Design review of a nanobody against a DUF6894 domain-containing protein

The target is a DUF6894 domain-containing protein from Sphingomonadales: MARYNIELRTESRVSETLQVEKADLTELRIEVARFVGDLLKDHANQIWIDEDWRVDVTDQTGLILYVMQITATNSAATAPLRR

The starting nanobody, numbered sequentially along its chain, is: QVQLQESGGGLVQAGGSLRLSCAASGSTSSIIERDWDRQAPGKQRELVATIRKSGSINYADSVKGRFTISRDNAKNTVYLQMNSLKPEDTAVYYCNASVRYGDDGRLTYWGQGTQVTVSS

Modelled complex:
């Protein structure tokens, strides 16, 4: 079992961190994906305002193991409507 | 979901006092721990004080005897009373609140931070 940190970063500085203990990296990646699903559900409009979310996964030493980036952007048809 | 709002930061002379407040809203009954952390320029964020749901309290050695964490459960607010302030206490102070997440996870929500500046 090792401890990992999962941190959401946004331009608006929405700050949530998840600390988990996992036995292997496959279980860790599944938890990361589930957490991101919860973030999108709980902040459903915010991704359209921020347009870009970055999720960093680090070990206990602060080494970044995985990065997940989620992007939502308007096409030319709707670009003046965002904000 | 938990939202946090810090207040009470500012500029103060060495030896002075400040009281920080952190109001929580949203799903506050699930909170198991409230913390104050700080981050000075060029330094890592460090834990300053903890109050757990049980009432258990811990402090960093650098602030013991000078800082006091307390709470008002009716207002969902925690406080950090900072006395005998030193220039070394200058930092952005963050409150946070933690909940259990799944079987083995701990989810922490962070406030935006409030600046404390201690001049000599």
């Amino acid at each position: 079992m090792a401890r990992y940190n999962i941190e959401l970063r946004t331009e608006s500085r929405v700050s949530e961190t998840l600390q988990v203990e996992k036995a292997d990296l496959t279980e860790l990646r599944i938890e990361v994906a589930r957490f991101v699903g919860d973030l999108l559900k709980d902040h459903a409009n915010q991704i359209w305002i921020d347009e870009d979310w970055r999720v960093d996964v680090t070990d206990q030493t602060g080494l970044i193991l995985y990065v997940m980036q989620i992007t939502a952007t308007n096409s030319a048809a709707t670009a003046p409507l965002r904000r | 979901q938990v939202q946090l709002q810090e207040s009470g930061g500012g500029l103060v002379q060495a030896g002075g006092s400040l009281r920080l407040s952190c109001a929580a809203s949203g799903s506050t009954s699930s909170i198991i721990e409230r913390d104050w952390d700080r981050q000075a320029p060029g330094k890592q964020r460090e834990l300053v004080a903890t109050i757990r749901k049980s009432g258990s309290i811990n402090y960093a050695d650098s602030v013991k005897g000078r800082f006091t964490i307390s709470r008002d459960n009716a207002k969902n607010t925690v406080y950090l009373q900072m006395n005998s302030l030193k220039p070394e206490d200058t930092a952005v102070y963050y409150c946070n609140a933690s909940v259990r997440y799944g079987d083995d996870g701990r989810l922490t929500y962070w406030g935006q931070g409030t600046q404390v500046t201690v001049s000599s």

Every structure and every effect on binding described here comes from computation, not from measurement.

The first variant changes the binder's valine 99 to threonine, glycine 105 to serine and leucine 107 to arginine, all in CDR3, and predicted affinity increases over the starting design. Leu107 lies against target Leu18 and Phe35, whereas Arg107 keeps the Phe35 contact and forms salt bridges with target Glu16 and Asp42. Where Gly105 only grazes the target, Ser105 rests on its Leu18 and Val20 and hydrogen-bonds to its Glu31. Binder Tyr101 also gains contacts with the target helix, while position 99 has no steady partner in either form. Pairing with acidic groups plausibly explains the gain, though no mutation is isolated. This variant becomes the reference.

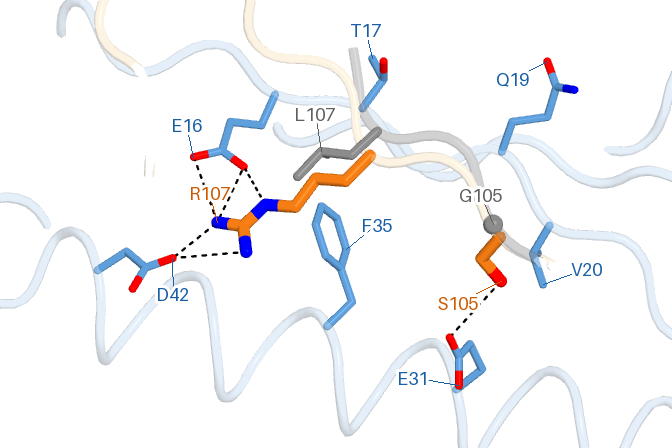
Leucine 107 to arginine and glycine 105 to serine, with old side chains gray, new ones orange, and target residues including Glu16, Glu31, Phe35 and Asp42 blue. Each close-up shows one of several predicted models, with close polar atoms joined by dashes; the text follows the consensus of the predictions, so the two can differ.

Mutating binder tyrosine 101 to phenylalanine is predicted to destabilize the complex greatly. In the reference, the ring sits against target Leu18, Phe35 and Asp38, and the residue hydrogen-bonds to Asp38 and to the backbone of Arg34 and Phe35. Phenylalanine lacks only the hydroxyl, yet the binder can no longer be placed reliably, which suggests that this group anchors the loop to the helix. Tyr101 stays.

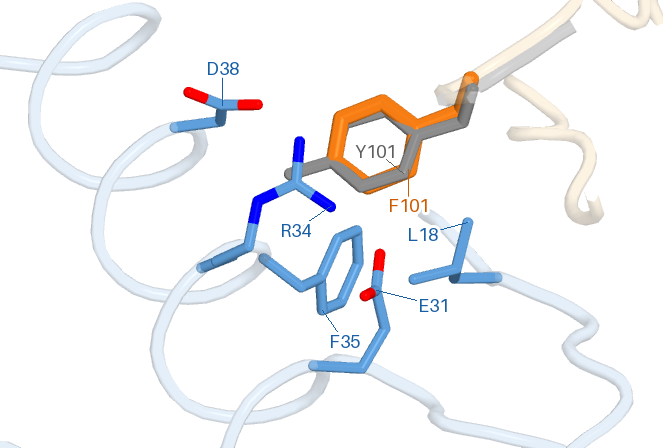
Tyrosine 101 to phenylalanine, with target Leu18, Arg34, Phe35 and Asp38.

With threonine 108 to asparagine, also in CDR3, the nanobody is far less likely to bind, by the model. Thr108 pairs its backbone with that of target Thr17, and the variant has no dependable bound structure. Asparagine has the same backbone groups, so that contact does not explain the loss, although threonine's greater preference for extended strands may matter. The reference is unchanged.

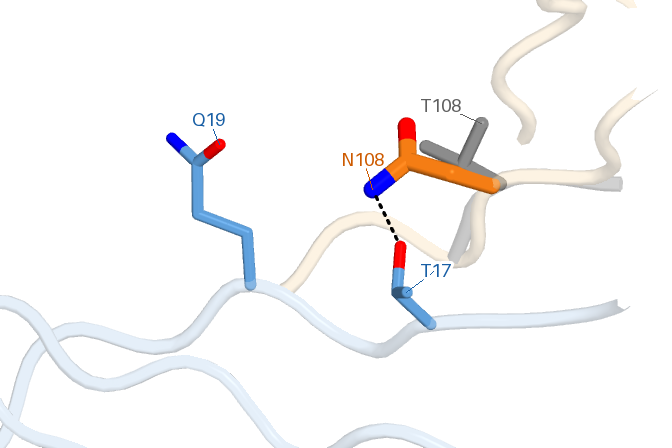
Threonine 108 to asparagine, beside target Thr17 and Gln19.

A variant with aspartate 104 to methionine and arginine 106 to tryptophan is predicted to bind much more weakly. Met104 gives up the salt bridge to target Lys22 but touches target Glu21 and bonds to its backbone. Trp106 keeps the backbone bond to target Gln19 and leans on that residue. Elsewhere, binder Arg45 gains a salt bridge to target Glu7, while binder Gln1 and Tyr101 lose their bonds to the target backbone. The new contacts apparently fail to repay the lost ones, and both mutations are dropped.

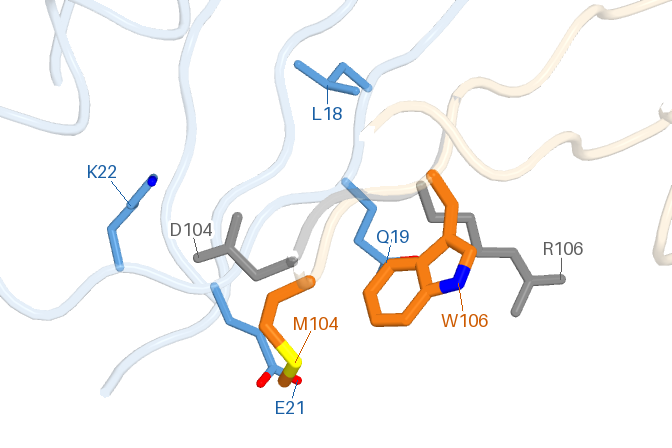
Arginine 106 to tryptophan and aspartate 104 to methionine, with target Gln19, Glu21 and Lys22.

Serine 54 to aspartate, in CDR2, comes with arginine 107 to leucine, and predicted affinity decreases. Position 54 has no lasting contact either way. Leu107 returns to target Leu18 and Phe35 without the salt bridges to Glu16 and Asp42, and binder Tyr101 loses the helix contacts it gained earlier. This suggests that Arg107 both matches the local charge and helps seat the tyrosine. The reference stands.

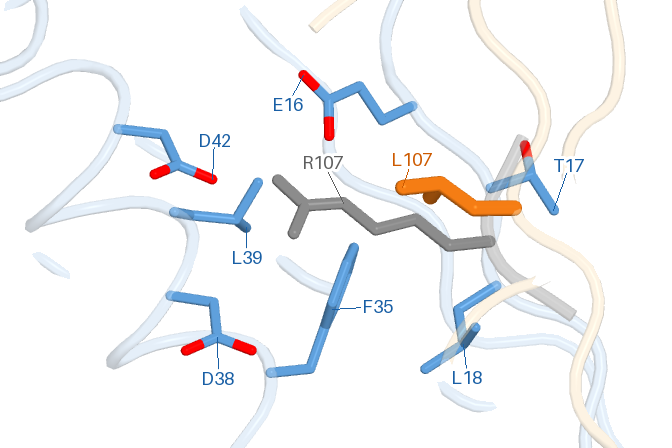
Arginine 107 to leucine, with target Glu16, Leu18, Phe35 and Asp42.

Together, tyrosine 101 to threonine and arginine 106 to phenylalanine are predicted to be strongly deleterious. No trustworthy complex emerges, so the new contacts are unknown. Threonine is probably too short to reach from target Leu18 to Asp38 as tyrosine does, though its effect cannot be separated from that of Phe106. Neither is kept.

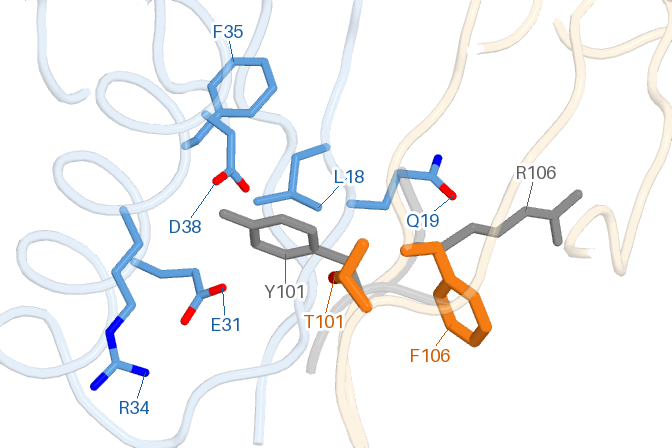
Tyrosine 101 to threonine and arginine 106 to phenylalanine, with target Leu18, Gln19, Phe35 and Asp38.

Combining tyrosine 101 to phenylalanine, arginine 106 to glutamine and arginine 107 to tyrosine makes binding far less likely, by the model. The binder's position becomes uncertain. Losing the Tyr101 hydroxyl could account for this alone, and Tyr107 also lacks the charge that pairs with target Glu16 and Asp42. The variant is set aside.

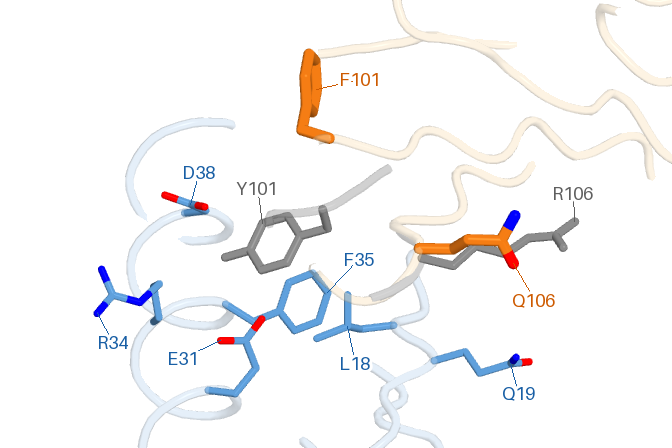
Tyrosine 101 to phenylalanine and arginine 106 to glutamine, overlaid on the reference pose near target Gln19, Phe35 and Asp38.

Predicted affinity falls sharply with tyrosine 101 to leucine and arginine 107 to isoleucine. Both new side chains could in principle suit target Leu18 and Phe35, but neither can bond to the acidic residues around them. The model finds no convincing arrangement, which suggests that hydrophobic contact alone is insufficient here. The reference holds.

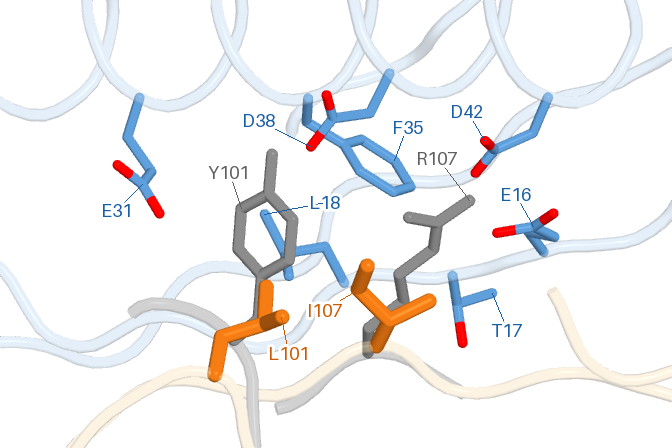
Arginine 107 to isoleucine and tyrosine 101 to leucine, overlaid on the reference pose near target Glu16, Leu18, Phe35 and Asp38.

Serine 105 to arginine, arginine 106 to tyrosine and tyrosine 109 to phenylalanine are jointly predicted to destabilize the complex severely. In the reference, the small Ser105 fits against target Leu18, Val20 and Glu31, and Tyr109 rests on target Glu16. Arginine may be too bulky for the serine's site, but without a reliable structure the cause stays open. None is carried forward.

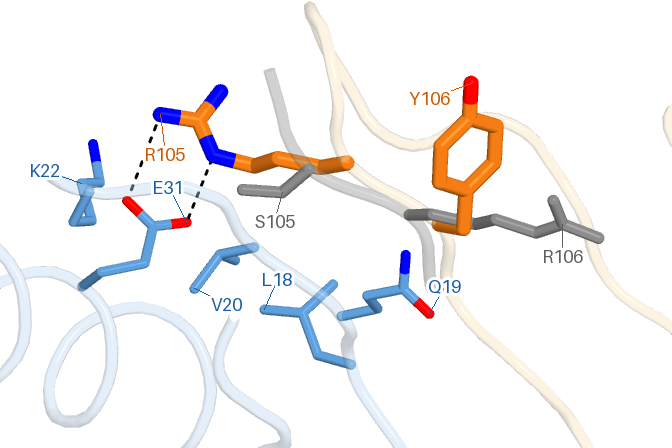
Serine 105 to arginine and arginine 106 to tyrosine, with target Leu18, Gln19, Val20 and Glu31.

Changing glycine 102 to serine in CDR3 gives a nanobody predicted to bind more tightly. Gly102 has no steady partner, whereas Ser102 hydrogen-bonds to target Glu31, already engaged by binder Ser105. Binder Asp104 also gains a backbone bond to target Glu21. The gain belongs to this single mutation, probably because it offers the carboxylate another small donor and may also make the loop less flexible. This is the new reference.

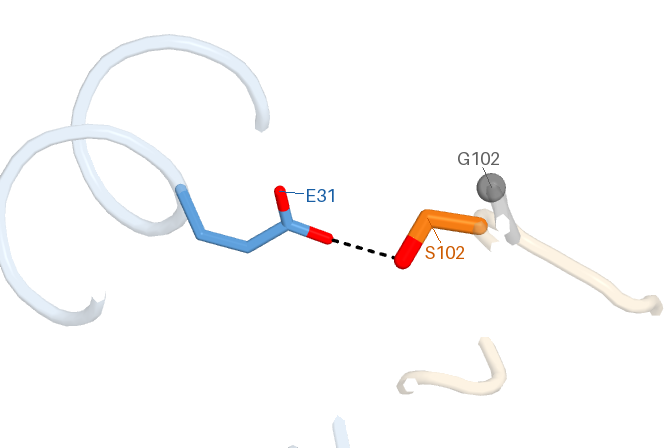
Glycine 102 to serine, beside target Glu31.

Arginine 52 to lysine, tyrosine 101 to phenylalanine and arginine 106 to valine together bring a large decrease in predicted affinity. The binder shifts on the target, and neither Phe101 nor Val106 holds a steady contact, where their predecessors engage the helix and target Gln19, respectively. Position 52, in CDR2, has none before or after. The missing tyrosine hydroxyl is again the likeliest cause, and the reference is retained.

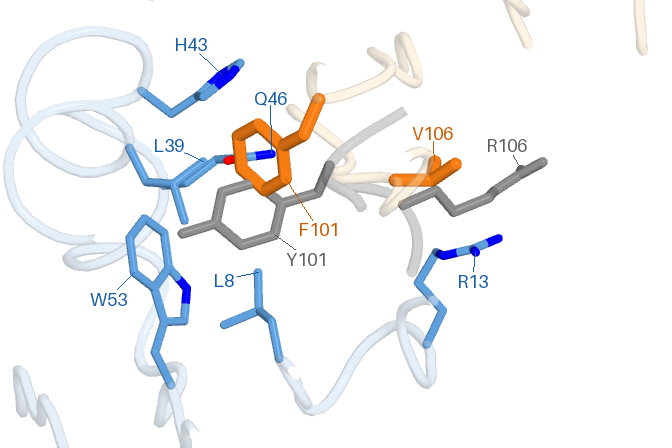
Tyrosine 101 to phenylalanine and arginine 106 to valine, with the reference binder overlaid on the new pose near target Arg13, Leu39, His43 and Trp53.

With aspartate 104 to asparagine and tyrosine 109 to valine, the nanobody is predicted to bind far more weakly. Its placement is unresolved. Asparagine removes the charge facing target Lys22, and valine removes the ring lying on target Glu16. Either loss could matter, and both mutations are discarded.

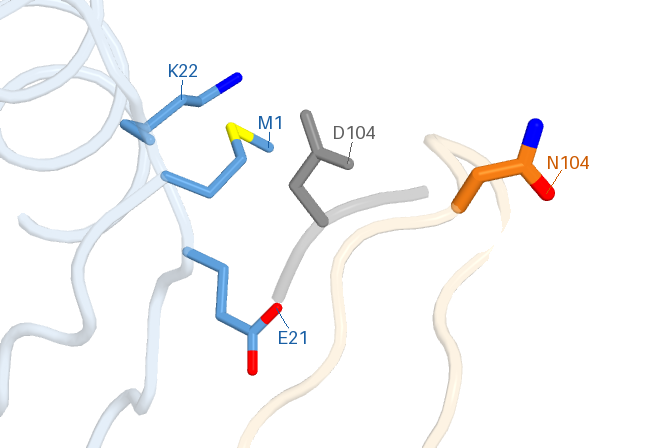
Aspartate 104 to asparagine, overlaid on the reference pose near target Met1, Glu21 and Lys22.

The pairing of tyrosine 101 to arginine with arginine 107 to histidine is predicted to be highly deleterious, and yields no well-defined complex. Arginine might complement target Asp38, but probably cannot copy the ring's fit against Leu18 and Phe35. Histidine, shorter and mostly uncharged, is an unlikely bridge between target Glu16 and Asp42. The reference remains.

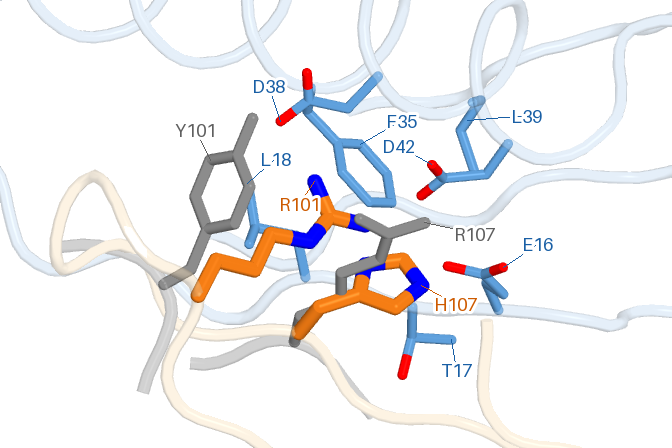
Tyrosine 101 to arginine and arginine 107 to histidine, overlaid on the reference pose near target Glu16, Phe35, Asp38 and Asp42.

A variant carrying serine 105 to arginine, arginine 106 to lysine and arginine 107 to tyrosine is much less likely to bind, by the model. Its contacts cannot be read with confidence. The lysine conserves charge, so suspicion falls on the loss of the serine's bond to target Glu31 and of the Arg107 salt bridges. It is not adopted.

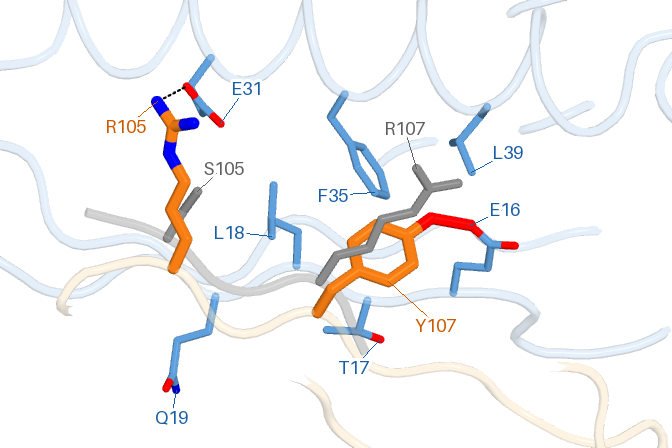
Arginine 107 to tyrosine and serine 105 to arginine, with target Glu16, Leu18, Glu31 and Phe35.

Tyrosine 101 to glutamine, aspartate 104 to asparagine and threonine 108 to valine are predicted to destabilize the complex greatly, leaving its geometry uncertain. Glutamine can hydrogen-bond but has no ring to lay against target Phe35, and asparagine cannot form the salt bridge to target Lys22. Any effect of Val108 is hidden among these changes. All three are dropped.

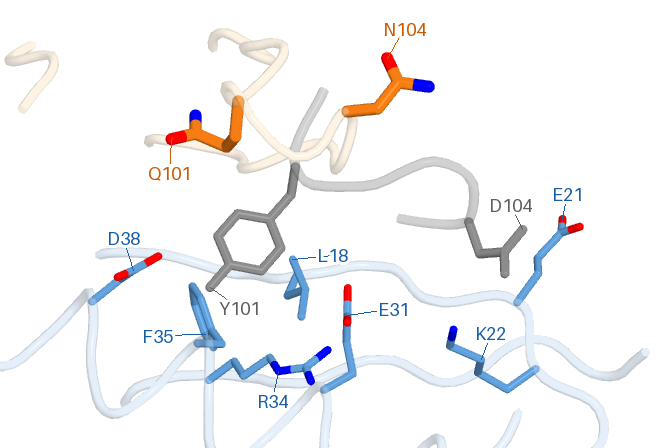
Tyrosine 101 to glutamine and aspartate 104 to asparagine, overlaid on the reference pose near target Lys22, Phe35 and Asp38.

Serine 54 to aspartate with arginine 106 to valine is predicted to stabilize the complex. Position 54 still has no steady contact. Val106 keeps the backbone bond to target Gln19 but loses the arginine's packing against it, so these contacts do not explain the gain. Valine's preference for strands may help the backbone pairing, though neither mutation is tested alone. This variant becomes the reference, and it suggests that the earlier losses involving Asp54 or Val106 stem from their companion mutations.

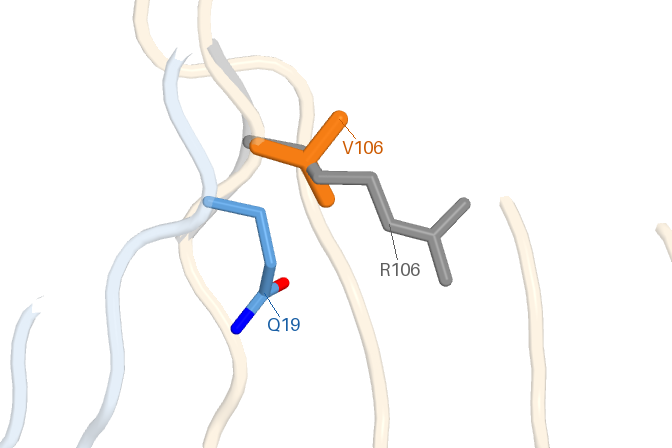
Arginine 106 to valine, beside target Gln19.

On changing tyrosine 101 to aspartate and threonine 108 to isoleucine, predicted affinity decreases steeply. No credible bound structure results. Aspartate would replace the ring with a negative charge near target Glu31 and Asp38, a likely repulsion. Isoleucine lacks the hydroxyl of Thr108, which in this reference also hydrogen-bonds to target Gln19. Neither is retained.

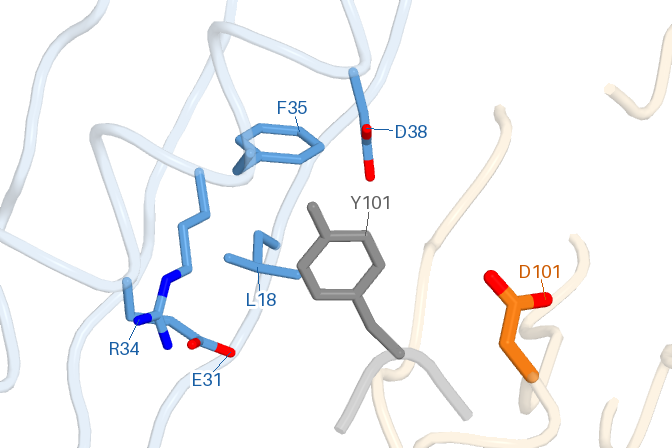
Tyrosine 101 to aspartate, overlaid on the reference pose near target Glu31, Phe35 and Asp38.

Valine 106 to leucine, arginine 107 to tyrosine and tyrosine 109 to glutamate are predicted to be very deleterious as a set. The model cannot settle on a placement. Removing a positive charge and adding a negative one, both near target Glu16, plausibly turns attraction into repulsion. The reference is kept.

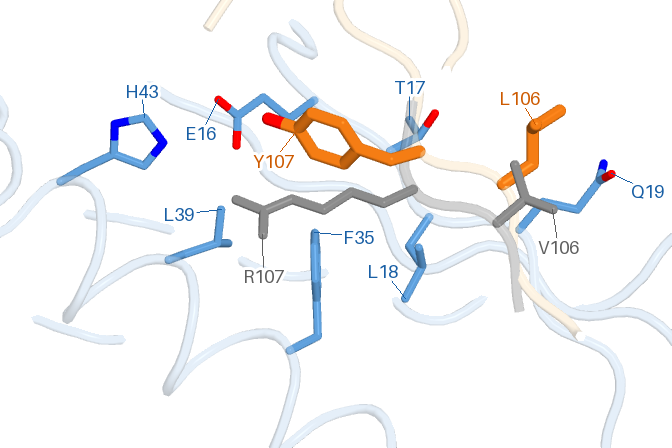
Arginine 107 to tyrosine and valine 106 to leucine, with target Glu16, Gln19 and Phe35.

Aspartate 104 to serine with arginine 107 to leucine gives a variant predicted to bind much more weakly. Ser104 keeps the backbone bond to target Glu21 but trades the Lys22 salt bridge for a hydrogen bond. Leu107 lies on target Leu18 and Phe35, without the bridges to Glu16 and Asp42. Binder Tyr101 also loses its bond to target Arg34, and framework Trp110 and Gln112 lose touch with target Glu16 and Arg13, respectively. Removing charge pairs at both sites appears to loosen the wider interface, and the reference stands.

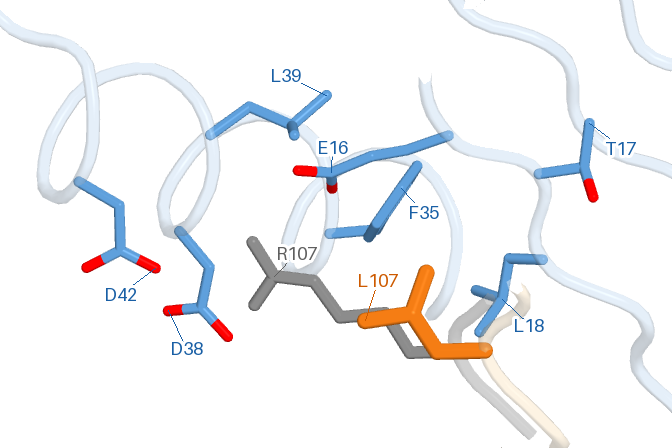
Arginine 107 to leucine, among target Glu16, Leu18, Phe35 and Asp42.

The best design overall carries Asp54, Thr99, Ser102, Ser105, Val106 and Arg107. It is predicted to bind far more tightly than the starting nanobody, and its interface is modelled with confidence. Its sequence is: QVQLQESGGGLVQAGGSLRLSCAASGSTSSIIERDWDRQAPGKQRELVATIRKDGSINYADSVKGRFTISRDNAKNTVYLQMNSLKPEDTAVYYCNASTRYSDDSVRTYWGQGTQVTVSS

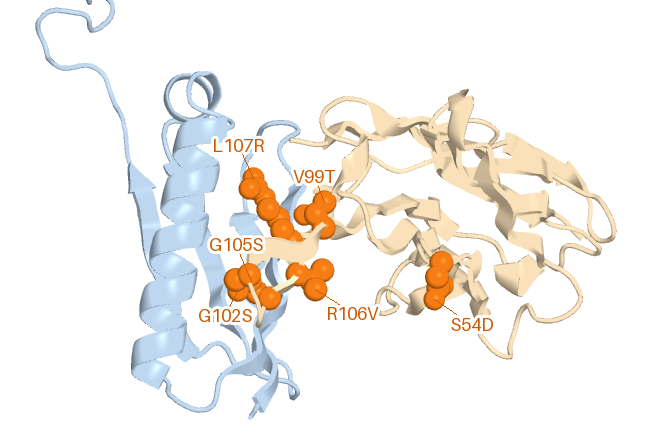
The whole final complex, with the target pale blue, the binder pale orange and side chains that differ from the start as orange spheres.

The predictions favor a binder that runs CDR3 and the adjoining framework along the target's strand while reaching across to its helix. Binder residues 104, 106, 108 and 110 pair their backbones with target Glu21, Gln19, Thr17 and Ser15, respectively. Valine at 106 and threonine at 108 suit this stretch, possibly through their strand preference. Binder Gln1, Tyr109 and Gln112 add flanking contacts whose individual worth is untested, as is that of Asp54 and Thr99.

Among side chains, the clearest predicted preference is for tyrosine at 101, with a ring for target Leu18 and Phe35 and a hydroxyl for Asp38 and the helix backbone. Around it, the model favors small hydrogen-bond donors at 102 and 105 for target Glu31, aspartate at 104 for target Lys22, and arginine at 107 for target Glu16 and Asp42. The evidence at 101, 102 and 108 includes single mutations, while the rest comes from combinations. The predictions argue against replacing Tyr101, even with phenylalanine, against asparagine at 108 and, less directly, against a bulky residue at 105 or uncharged side chains at 104 and 107.